The target is a PadR family transcriptional regulator from Virgisporangium. Its binding site combines a helical surface with neighboring strands and loops.

Target sequence: MQCVDATQLLKGVLDLAVLAALRHDDGYGYDILRRLRTAGLEDVGDASVYGTLRRLFQAGYLTTYVVPSDEGPHRKYYALNAAGRVHLDRSSKVWRGFVSTMDQLLDERGITA

The binder is a nanobody, with this starting sequence: QVQLVESGGGLVQAGGSLRLSCAASGFLDDDYAIGWYRQAPGKEREFVAAIWWDGSNPYYADSVKGRFTISRDNAKNTVYLQMNSLKPEDTAVYYCAVGWGAASDRESEYLYWGQGTQVTVSS

Computed backbone of the complex, before any changes:
């Protein structure tokens, strides 16, 4: 029996989590993973986040670019494009409606007070 | 998950050459990079070289520039470290590692590590 934790809930919404992690700042793979974990998704793995980034990129929601250095490390960044920002906005509204519905269902005193 | 296996280590005289291999099992693409690190007895692990999985933008520590070359064989899921003009100071266990989104000299940005291969350079 699998322990109840946020990982099970996340399976339905990882696309939204990754889009949200890119809302304010572009990010490279390790940095995006770190943002998600710092936000409270501590058990999320790189394979899941990478698969999500690839899916979002192929769906047309992300762009990538490289930040070069003359003699140092290079980083490959993901960024939301215009379509990705629209998708984030729409998905966030759907999520907030879902949360509201679930909060009502989980309220021990019922839907209306 | 990615697993990494280093090979090609051994005993070599100073001035000699070795080629290390890092074979990856599992799927990697152009968003990943391979780095080489080494650890001599009693010392901290140090960066040697890194390259993107697509073979681009090799990057070296100052101590090995001009002597070591990192490269990738697209057909074999393998990254190589060609070590020439070896010195006794190069004696160490060499590790390869996979980084995501950066070919970096920051050890903490590497997610998967191999078990290491011993290189011994005798004088």
């Amino acid at each position: 029996m699998q322990c109840v934790d946020a990982t099970q809930l996340l399976k339905g919404v990882l696309d939204l989590a990754v889009l949200a992690a890119l809302r304010h700042d572009d990010g490279y793979g390790y940095d995006i993973l770190r943002r998600l974990r710092t936000a409270g998704l501590e058990d999320v793995g790189d394979a899941s986040v990478y698969g999500t980034l690839r899916r979002l990129f192929q769906a047309g929601y992300l762009t990538t670019y490289v930040v070069p250095s003359d003699e140092g490390p290079h980083r490959k960044y993901y960024a939301l494009n215009a379509a990705g920002r629209v998708h984030l906005d729409r998905s966030s509204k759907v999520w907030r409606g879902f949360v509201s519905t679930m909060d009502q269902l989980l309220d021990e005193r019922g839907i209306t007070a | 998950q990615v697993q990494l296996v280093e090979s090609g280590g051994g005993l070599v005289q100073a001035g000699g050459s070795l080629r290390l291999s890092c074979a990856a099992s599992g799927f990697l693409d152009d968003d990943y990079a391979i780095g080489w690190y080494r650890q001599a007895p009693g010392k901290e692990r140090e960066f040697v070289a890194a390259i993107w999985w697509d073979g681009s933008n090799p990057y070296y520590a100052d101590s090995v520039k001009g002597r070591f070359t990192i490269s990738r064989d697209n057909a074999k899921n393998t990254v190589y470290l060609q070590m020439n003009s070896l010195k006794p100071e190069d004696t160490a266990v060499y590790y390869c590692a996979v980084g995501w989104g950066a070919a970096s000299d920051r050890e903490s940005e590497y997610l998967y590590w191999g078990q290491g291969t011993q290189v011994t350079v005798s004088s």

All structures and binding effects below are model predictions, and experiments might show something different. Residues are numbered sequentially along each chain, without an antibody numbering scheme.

On the target, the helices present Tyr30, Leu33, Asp46, Tyr50 and Arg54. Loops supply Tyr28 and the stretch from Glu71 to His74, which leads into a strand carrying Arg75 and Lys76. Each variant is made from the running best and compared with it, beginning with the starting nanobody.

What does p.Ala103Thr do in the binder's CDR3?

Result: The modelled interface improves greatly, and this variant becomes the running best. Binder Ala103 makes a backbone-to-backbone hydrogen bond with target His74. Threonine keeps it and adds a side-chain hydrogen bond to the same residue's backbone, while binder Asn57 also gains a hydrogen bond to His74. The small hydroxyl side chain probably helps fasten CDR3 to the target loop.

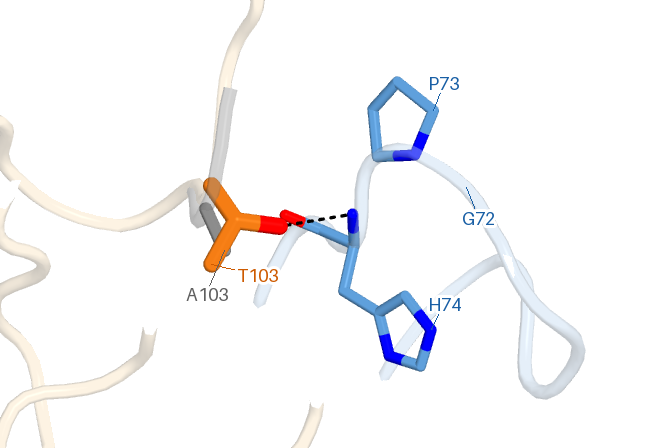
The p.Ala103Thr site, with the old side chain in gray, the new one in orange, and target Gly72, Pro73 and His74 in blue. These views use one predicted model apiece and draw its polar contacts as dashes; some don't hold up in repeat predictions, and the text doesn't count them.

How does the binder respond to p.Gly101Phe in CDR3?

Result: The mutation is expected to hurt badly and is not kept. Binder Gly101 hydrogen-bonds to target Lys76, backbone to backbone. With phenylalanine, the nanobody cannot be placed reliably on the target. A likely reason is that such close approach of the main chains favors a residue with no side chain.

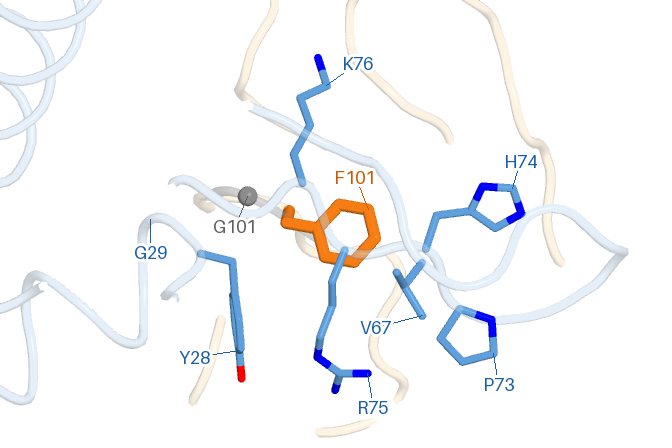
The p.Gly101Phe variant overlaid on the earlier pose, near target Tyr28, Gly29, Arg75 and Lys76.

What happens when CDR3 takes p.Arg106Met, p.Ser108Ile and p.Glu109Ile together?

Result: The predicted effect is strongly negative, so the running best stands. Beforehand, binder Arg106 lies near the like charge of target Arg75, binder Ser108 grazes target Tyr30, and binder Glu109 rests against target Tyr28 and Tyr30, hydrogen-bonding to the former. No dependable binding mode emerges afterward. Losing the glutamate's bond may outweigh any relief of repulsion, but the three effects cannot be separated.

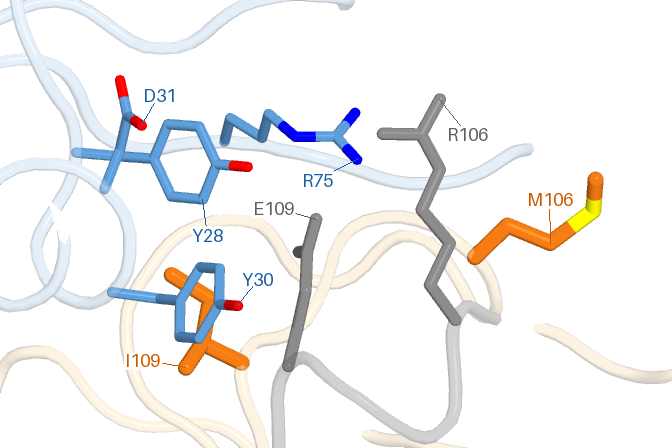
Mutations p.Glu109Ile and p.Arg106Met overlaid on the earlier pose, with target Tyr28, Tyr30 and Arg75.

What comes of combining p.Trp52Phe and p.Tyr59Phe in CDR2 with p.Thr103Lys in CDR3?

Result: The modelled interface deteriorates sharply, and the set is dropped. Binder residue 52 still contacts target His74, while binder residue 59 shifts from target Gly72 and Pro73 to Asp70, Glu71 and Gly72. Binder Lys103 loses threonine's hydrogen bonds to His74 and brings a positive charge against target Arg75. The backbone bond from binder Gly101 to target Lys76 also disappears. The lysine is a plausible cause, though it is not tested alone.

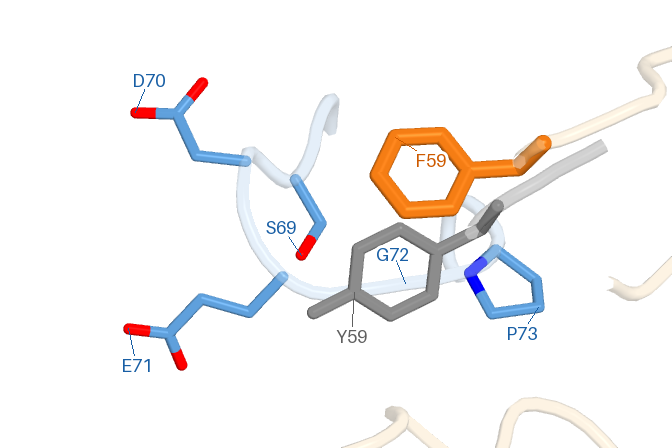
A view of p.Tyr59Phe beside target Asp70, Glu71, Gly72 and Pro73.

What is the effect of p.Ser104Phe in CDR3?

Result: It is expected to hurt a great deal, and serine stays. Binder Ser104 has no consistent contact with the target, yet the phenylalanine variant has no trustworthy placement. The contacts do not explain this, although a bulky ring might disturb the shape of CDR3.

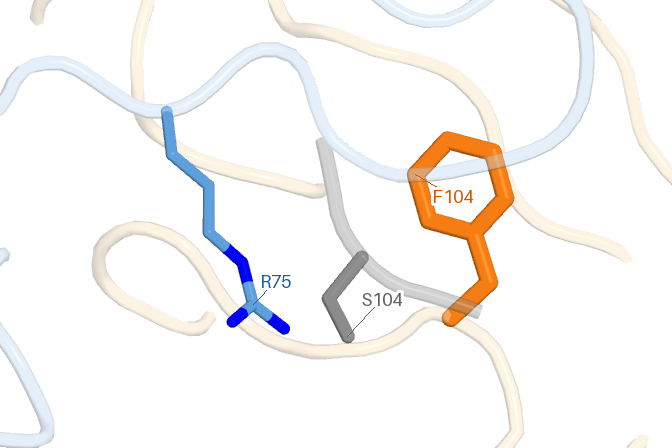
The p.Ser104Phe site with target Arg75.

How do p.Trp52Phe in CDR2 and p.Trp100Met in CDR3 fare as a pair?

Result: Their predicted effect is positive, and both enter the running best. Binder Phe52 keeps the contact with target His74 and adds target Lys76. Like the tryptophan it replaces, binder Met100 nestles among target Gly29, Leu33, Asp46, Val49 and Tyr50 and bonds to the backbone of target Tyr30. It gives up target Leu53 but now packs against Tyr30, so a flexible hydrophobic chain may suit this pocket.

Elsewhere, binder Asp54 gains a salt bridge to target Lys76, and binder Tyr32 settles against target Asp46. Target Tyr50 loses a hydrogen bond with binder Asp29 and gains one with the backbone of binder Asp31. Neither mutation can take the credit alone.

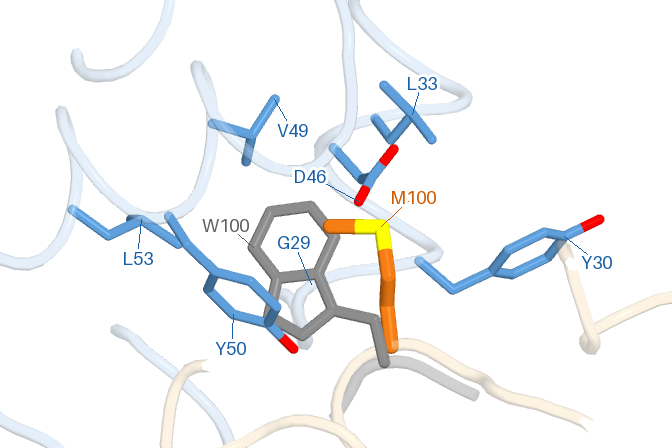
Mutation p.Trp100Met among target Gly29, Tyr30, Leu33, Asp46, Val49, Tyr50 and Leu53.

What follows from p.Phe52Ile and p.Ser56Tyr, both in CDR2?

Result: The pair is expected to hurt severely and is discarded. Binder Phe52 lies against target His74 and Lys76, and binder Ser56 only brushes that lysine. The variant's position on the target is uncertain. Either losing a flat ring at 52 or adding a large one at 56 could be responsible.

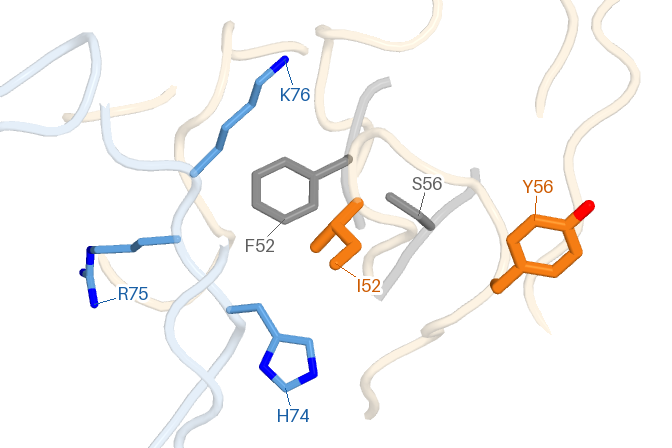
Mutations p.Phe52Ile and p.Ser56Tyr near target His74, Arg75 and Lys76.

What do p.Gly101Leu, p.Arg106His and p.Leu111Phe do together in CDR3?

Result: A large negative effect is predicted, and none is carried forward. In the running best, binder Gly101 hydrogen-bonds through its backbone to target Tyr50 and Lys76, binder Arg106 sits near target Arg75, and binder Leu111 contacts target Tyr30, Leu33 and Asp46. The new contacts cannot be read with confidence. Replacing the glycine is a reasonable suspect, given the phenylalanine result there.

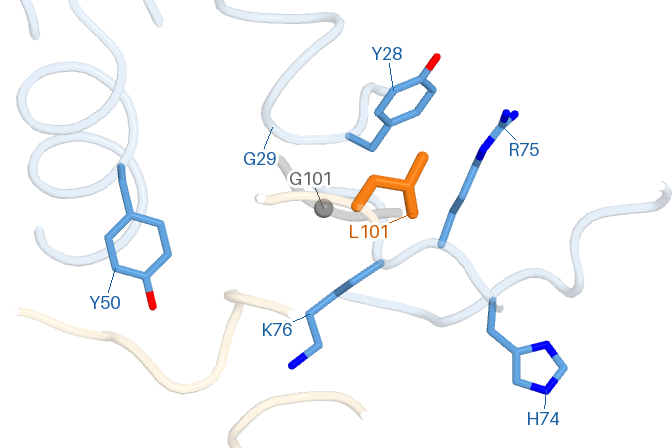
The p.Gly101Leu site with target Tyr28, Gly29, Tyr50 and Lys76.

How does p.Gly101Asn in CDR3 behave on its own?

Result: The modelled interface deteriorates markedly, so glycine remains. Binder Asn101 keeps the backbone bond to target Lys76, touches target Tyr28 and Gly29, and hydrogen-bonds to the latter's backbone. However, target Tyr50 loses its bonds to the backbones of binder residues 101 and 31. Binder Tyr32 no longer packs against target Asp46, and binder Asp54 loses its salt bridge to Lys76. Making room for a side chain appears to cost more across the interface than it gains locally.

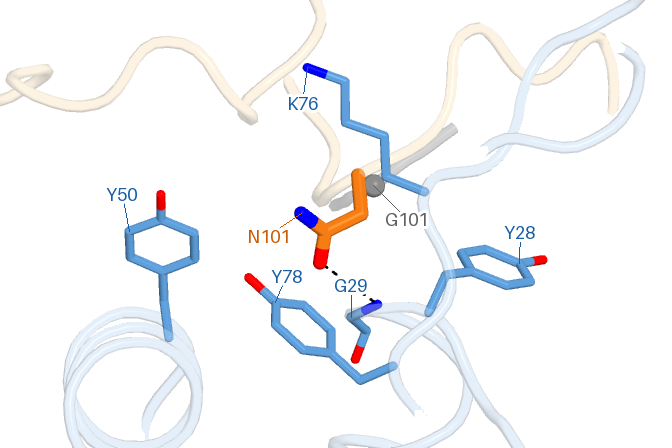
A view of p.Gly101Asn with target Tyr28, Gly29, Tyr50, Lys76 and Tyr78.

What happens with p.Ser56Thr in CDR2 plus p.Gly101Leu in CDR3?

Result: This combination is expected to hurt greatly, leaving the running best unchanged. No convincing complex is found in which to follow binder residue 56's glancing contact with target Lys76 or binder residue 101's backbone bonds. Serine to threonine is a modest change, so crowding by leucine seems the likelier cause.

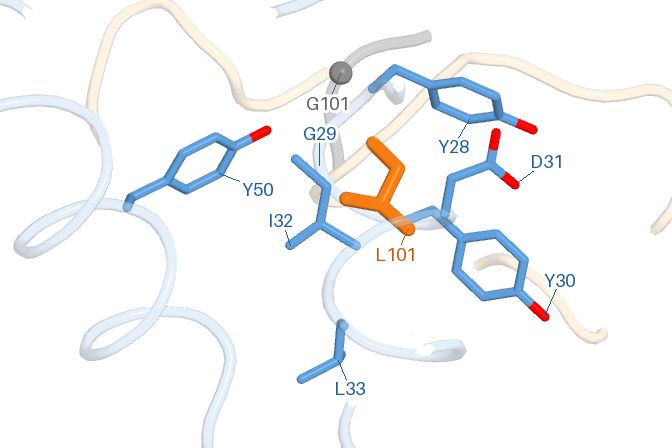
Mutation p.Gly101Leu overlaid on the earlier pose, near target Tyr28, Gly29, Tyr30, Leu33 and Tyr50.

What is the outcome of p.Ser108Gly in CDR3?

Result: The predicted effect is neutral, and serine is retained. Binder residue 108 only skims target Tyr30 in either form, which suggests that its hydroxyl contributes little.

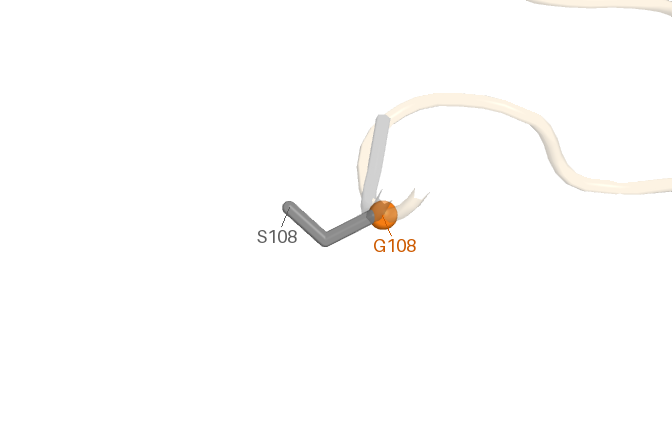
The p.Ser108Gly site, with no target residue near enough to be drawn.

How does CDR1 respond to p.Asp29Ser and p.Tyr32Asp?

Result: The predicted effect is heavily negative, and both are set aside. Binder Asp29 forms a salt bridge with target Arg54, binder Tyr32 hydrogen-bonds to target Asp46, and both lean on target Tyr50. The variant cannot be positioned with any certainty. It removes an acid near a positive residue and introduces one near a negative residue, so both changes may work against the target's charge pattern.

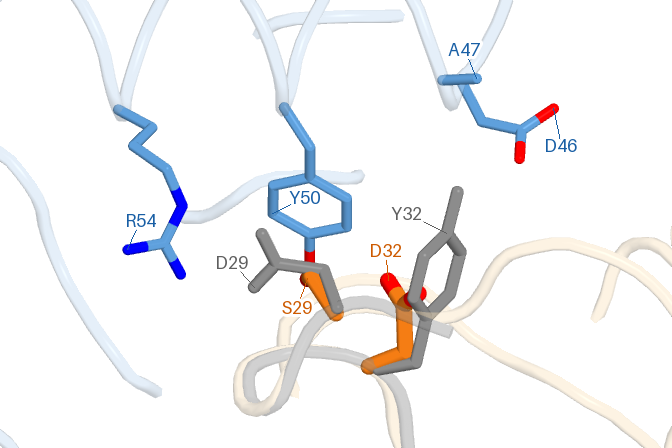
Mutations p.Tyr32Asp and p.Asp29Ser overlaid on the earlier pose, with target Asp46, Tyr50 and Arg54.

What does p.Thr103Val do in CDR3?

Result: It is expected to hurt, and threonine stays. Binder Val103 preserves the backbone-to-backbone bond with target His74 but cannot make the side-chain hydrogen bond. Because valine has nearly threonine's shape, with a methyl in place of the hydroxyl, the comparison points to the hydroxyl as the useful feature.

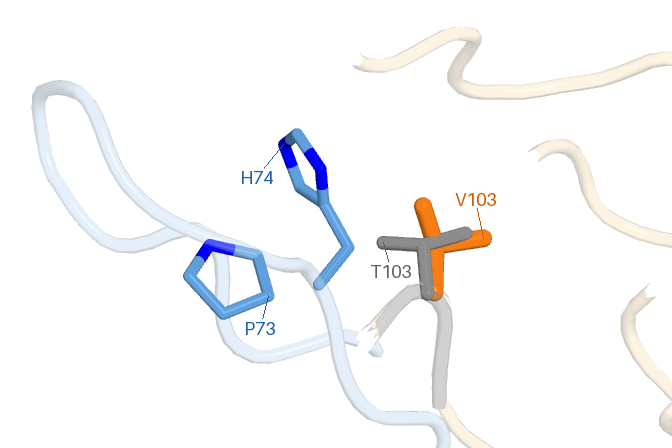
Mutation p.Thr103Val beside target Pro73 and His74.

What comes of p.Tyr32Gly in CDR1, p.Asn57Leu in CDR2 and p.Ser104Phe in CDR3?

Result: Together they are expected to hurt substantially, and the variant is dropped. Before the change, binder Tyr32 contacts target Asp46 and Tyr50, binder Asn57 contacts target His74, and binder Ser104 just reaches target Pro73 and Arg75. Afterward, the binding geometry is unresolved. Since p.Ser104Phe is damaging alone, it may suffice here, and losing the tyrosine ring could add to the cost.

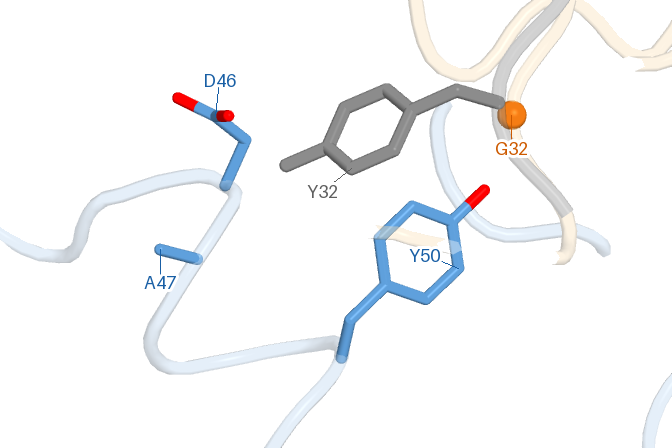
The p.Tyr32Gly site with target Asp46, Ala47 and Tyr50.

How does p.Tyr32Arg fare in CDR1?

Result: The modelled interface holds about level, and the running best keeps tyrosine. Binder Arg32 still lies against target Asp46 and Tyr50, and a salt bridge to Asp46 replaces the hydrogen bond. Meanwhile, binder Asp31 loses its backbone bond to target Tyr50 and its salt bridge to target Lys76, and binder Phe52 no longer packs against that lysine. The gain and losses seem to cancel.

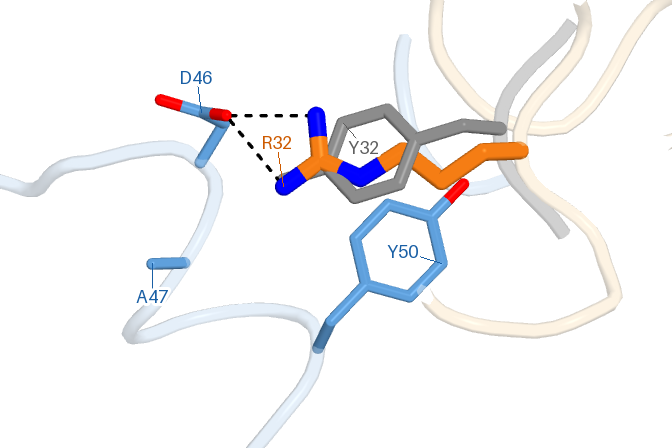
A view of p.Tyr32Arg with target Asp46, Ala47 and Tyr50.

What happens with p.Phe27Glu in CDR1, p.Asn57Leu in CDR2 and p.Arg106Ser in CDR3?

Result: The set is expected to help and becomes the running best. Binder residue 27 makes no lasting target contact in either form. Binder Leu57 rests on target His74 as asparagine does, with a more hydrophobic surface. Binder Ser106 has no regular target partner, but the change removes a positive charge near target Arg75. Binder Asp31 also gains a salt bridge to target Arg54. Better charge matching may contribute, although no single mutation is isolated.

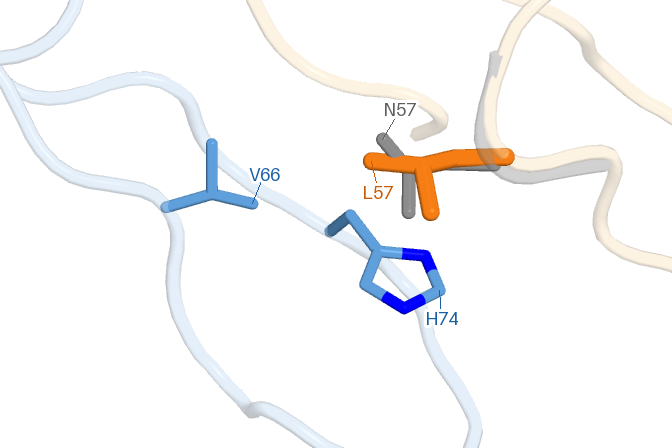
Mutation p.Asn57Leu beside target Val66 and His74.

What is the effect of p.Phe52Tyr in CDR2 with p.Thr103Gln and p.Tyr112Phe in CDR3?

Result: The prediction is strongly negative, and the running best stands. Binder Phe52 contacts target His74 and Lys76, binder Thr103 bonds to the His74 backbone, and binder Tyr112 hydrogen-bonds to target Asp46. The variant yields no reliable arrangement for comparison. Glutamine may be too long to copy threonine's bond, phenylalanine at 112 lacks a hydroxyl, and tyrosine at 52 needs extra room, so any of them could contribute.

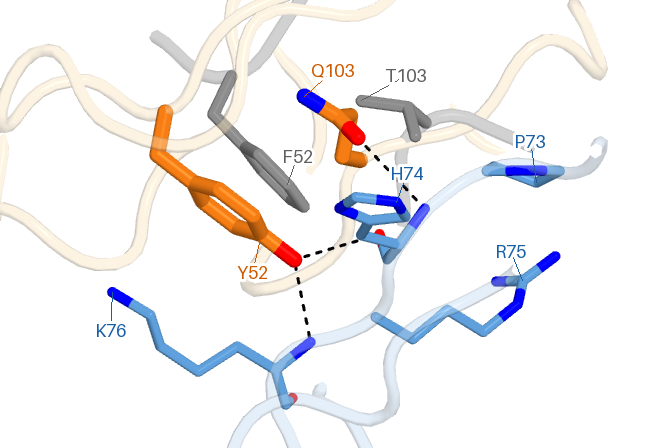
Mutations p.Phe52Tyr and p.Thr103Gln near target Pro73, His74, Arg75 and Lys76.

The best design overall carries p.Phe27Glu, p.Trp52Phe, p.Asn57Leu, p.Trp100Met, p.Ala103Thr and p.Arg106Ser. Its modelled interface improves greatly on the starting one and is predicted with confidence.

Final sequence: QVQLVESGGGLVQAGGSLRLSCAASGELDDDYAIGWYRQAPGKEREFVAAIFWDGSLPYYADSVKGRFTISRDNAKNTVYLQMNSLKPEDTAVYYCAVGMGATSDSESEYLYWGQGTQVTVSS

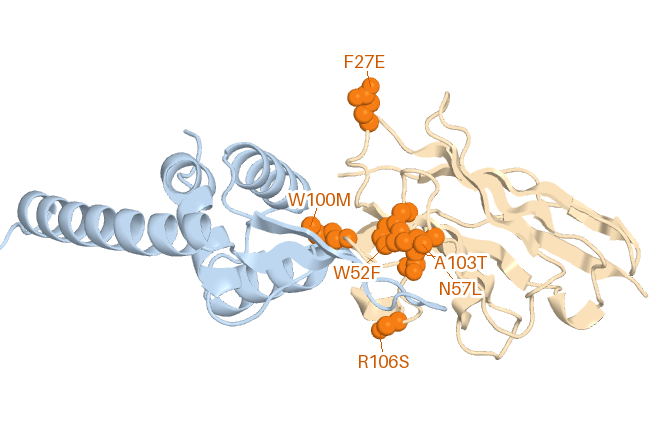
The whole final complex, with the target in pale blue, the binder in pale orange, and side chains that differ from the start as orange spheres.

Against this target, the predictions favor a CDR3 that lies close enough for backbone hydrogen bonds to target Tyr30, His74 and Lys76. The clearest preferences are glycine at binder position 101 and threonine at 103, whose hydroxyl reaches the target backbone. Hydrophobic side chains at binder 100 and 111, here methionine and leucine, cover the patch around target Leu33. In CDR2, binder Phe52, Leu57 and Tyr59 supply aromatic and aliphatic surfaces along the target loop and strand, though the evidence for these packing residues comes from combined mutations.

Around this core, the predictions favor complementary polar groups. Binder Asp29, Asp31 and Asp54 face the positive charges of target Arg54 and Lys76, and binder framework Lys65 pairs with target Glu71. Binder Tyr32 and Tyr112 hydrogen-bond to target Asp46, with arginine about equally good at 32, and binder Glu109 bonds to target Tyr28. The changes to avoid in the binder are a side chain at 101, a bulky ring at 104 and loss of the hydroxyl at 103. With less certainty, the predictions also disfavor positive charge near target Arg75 and negative charge near target Asp46.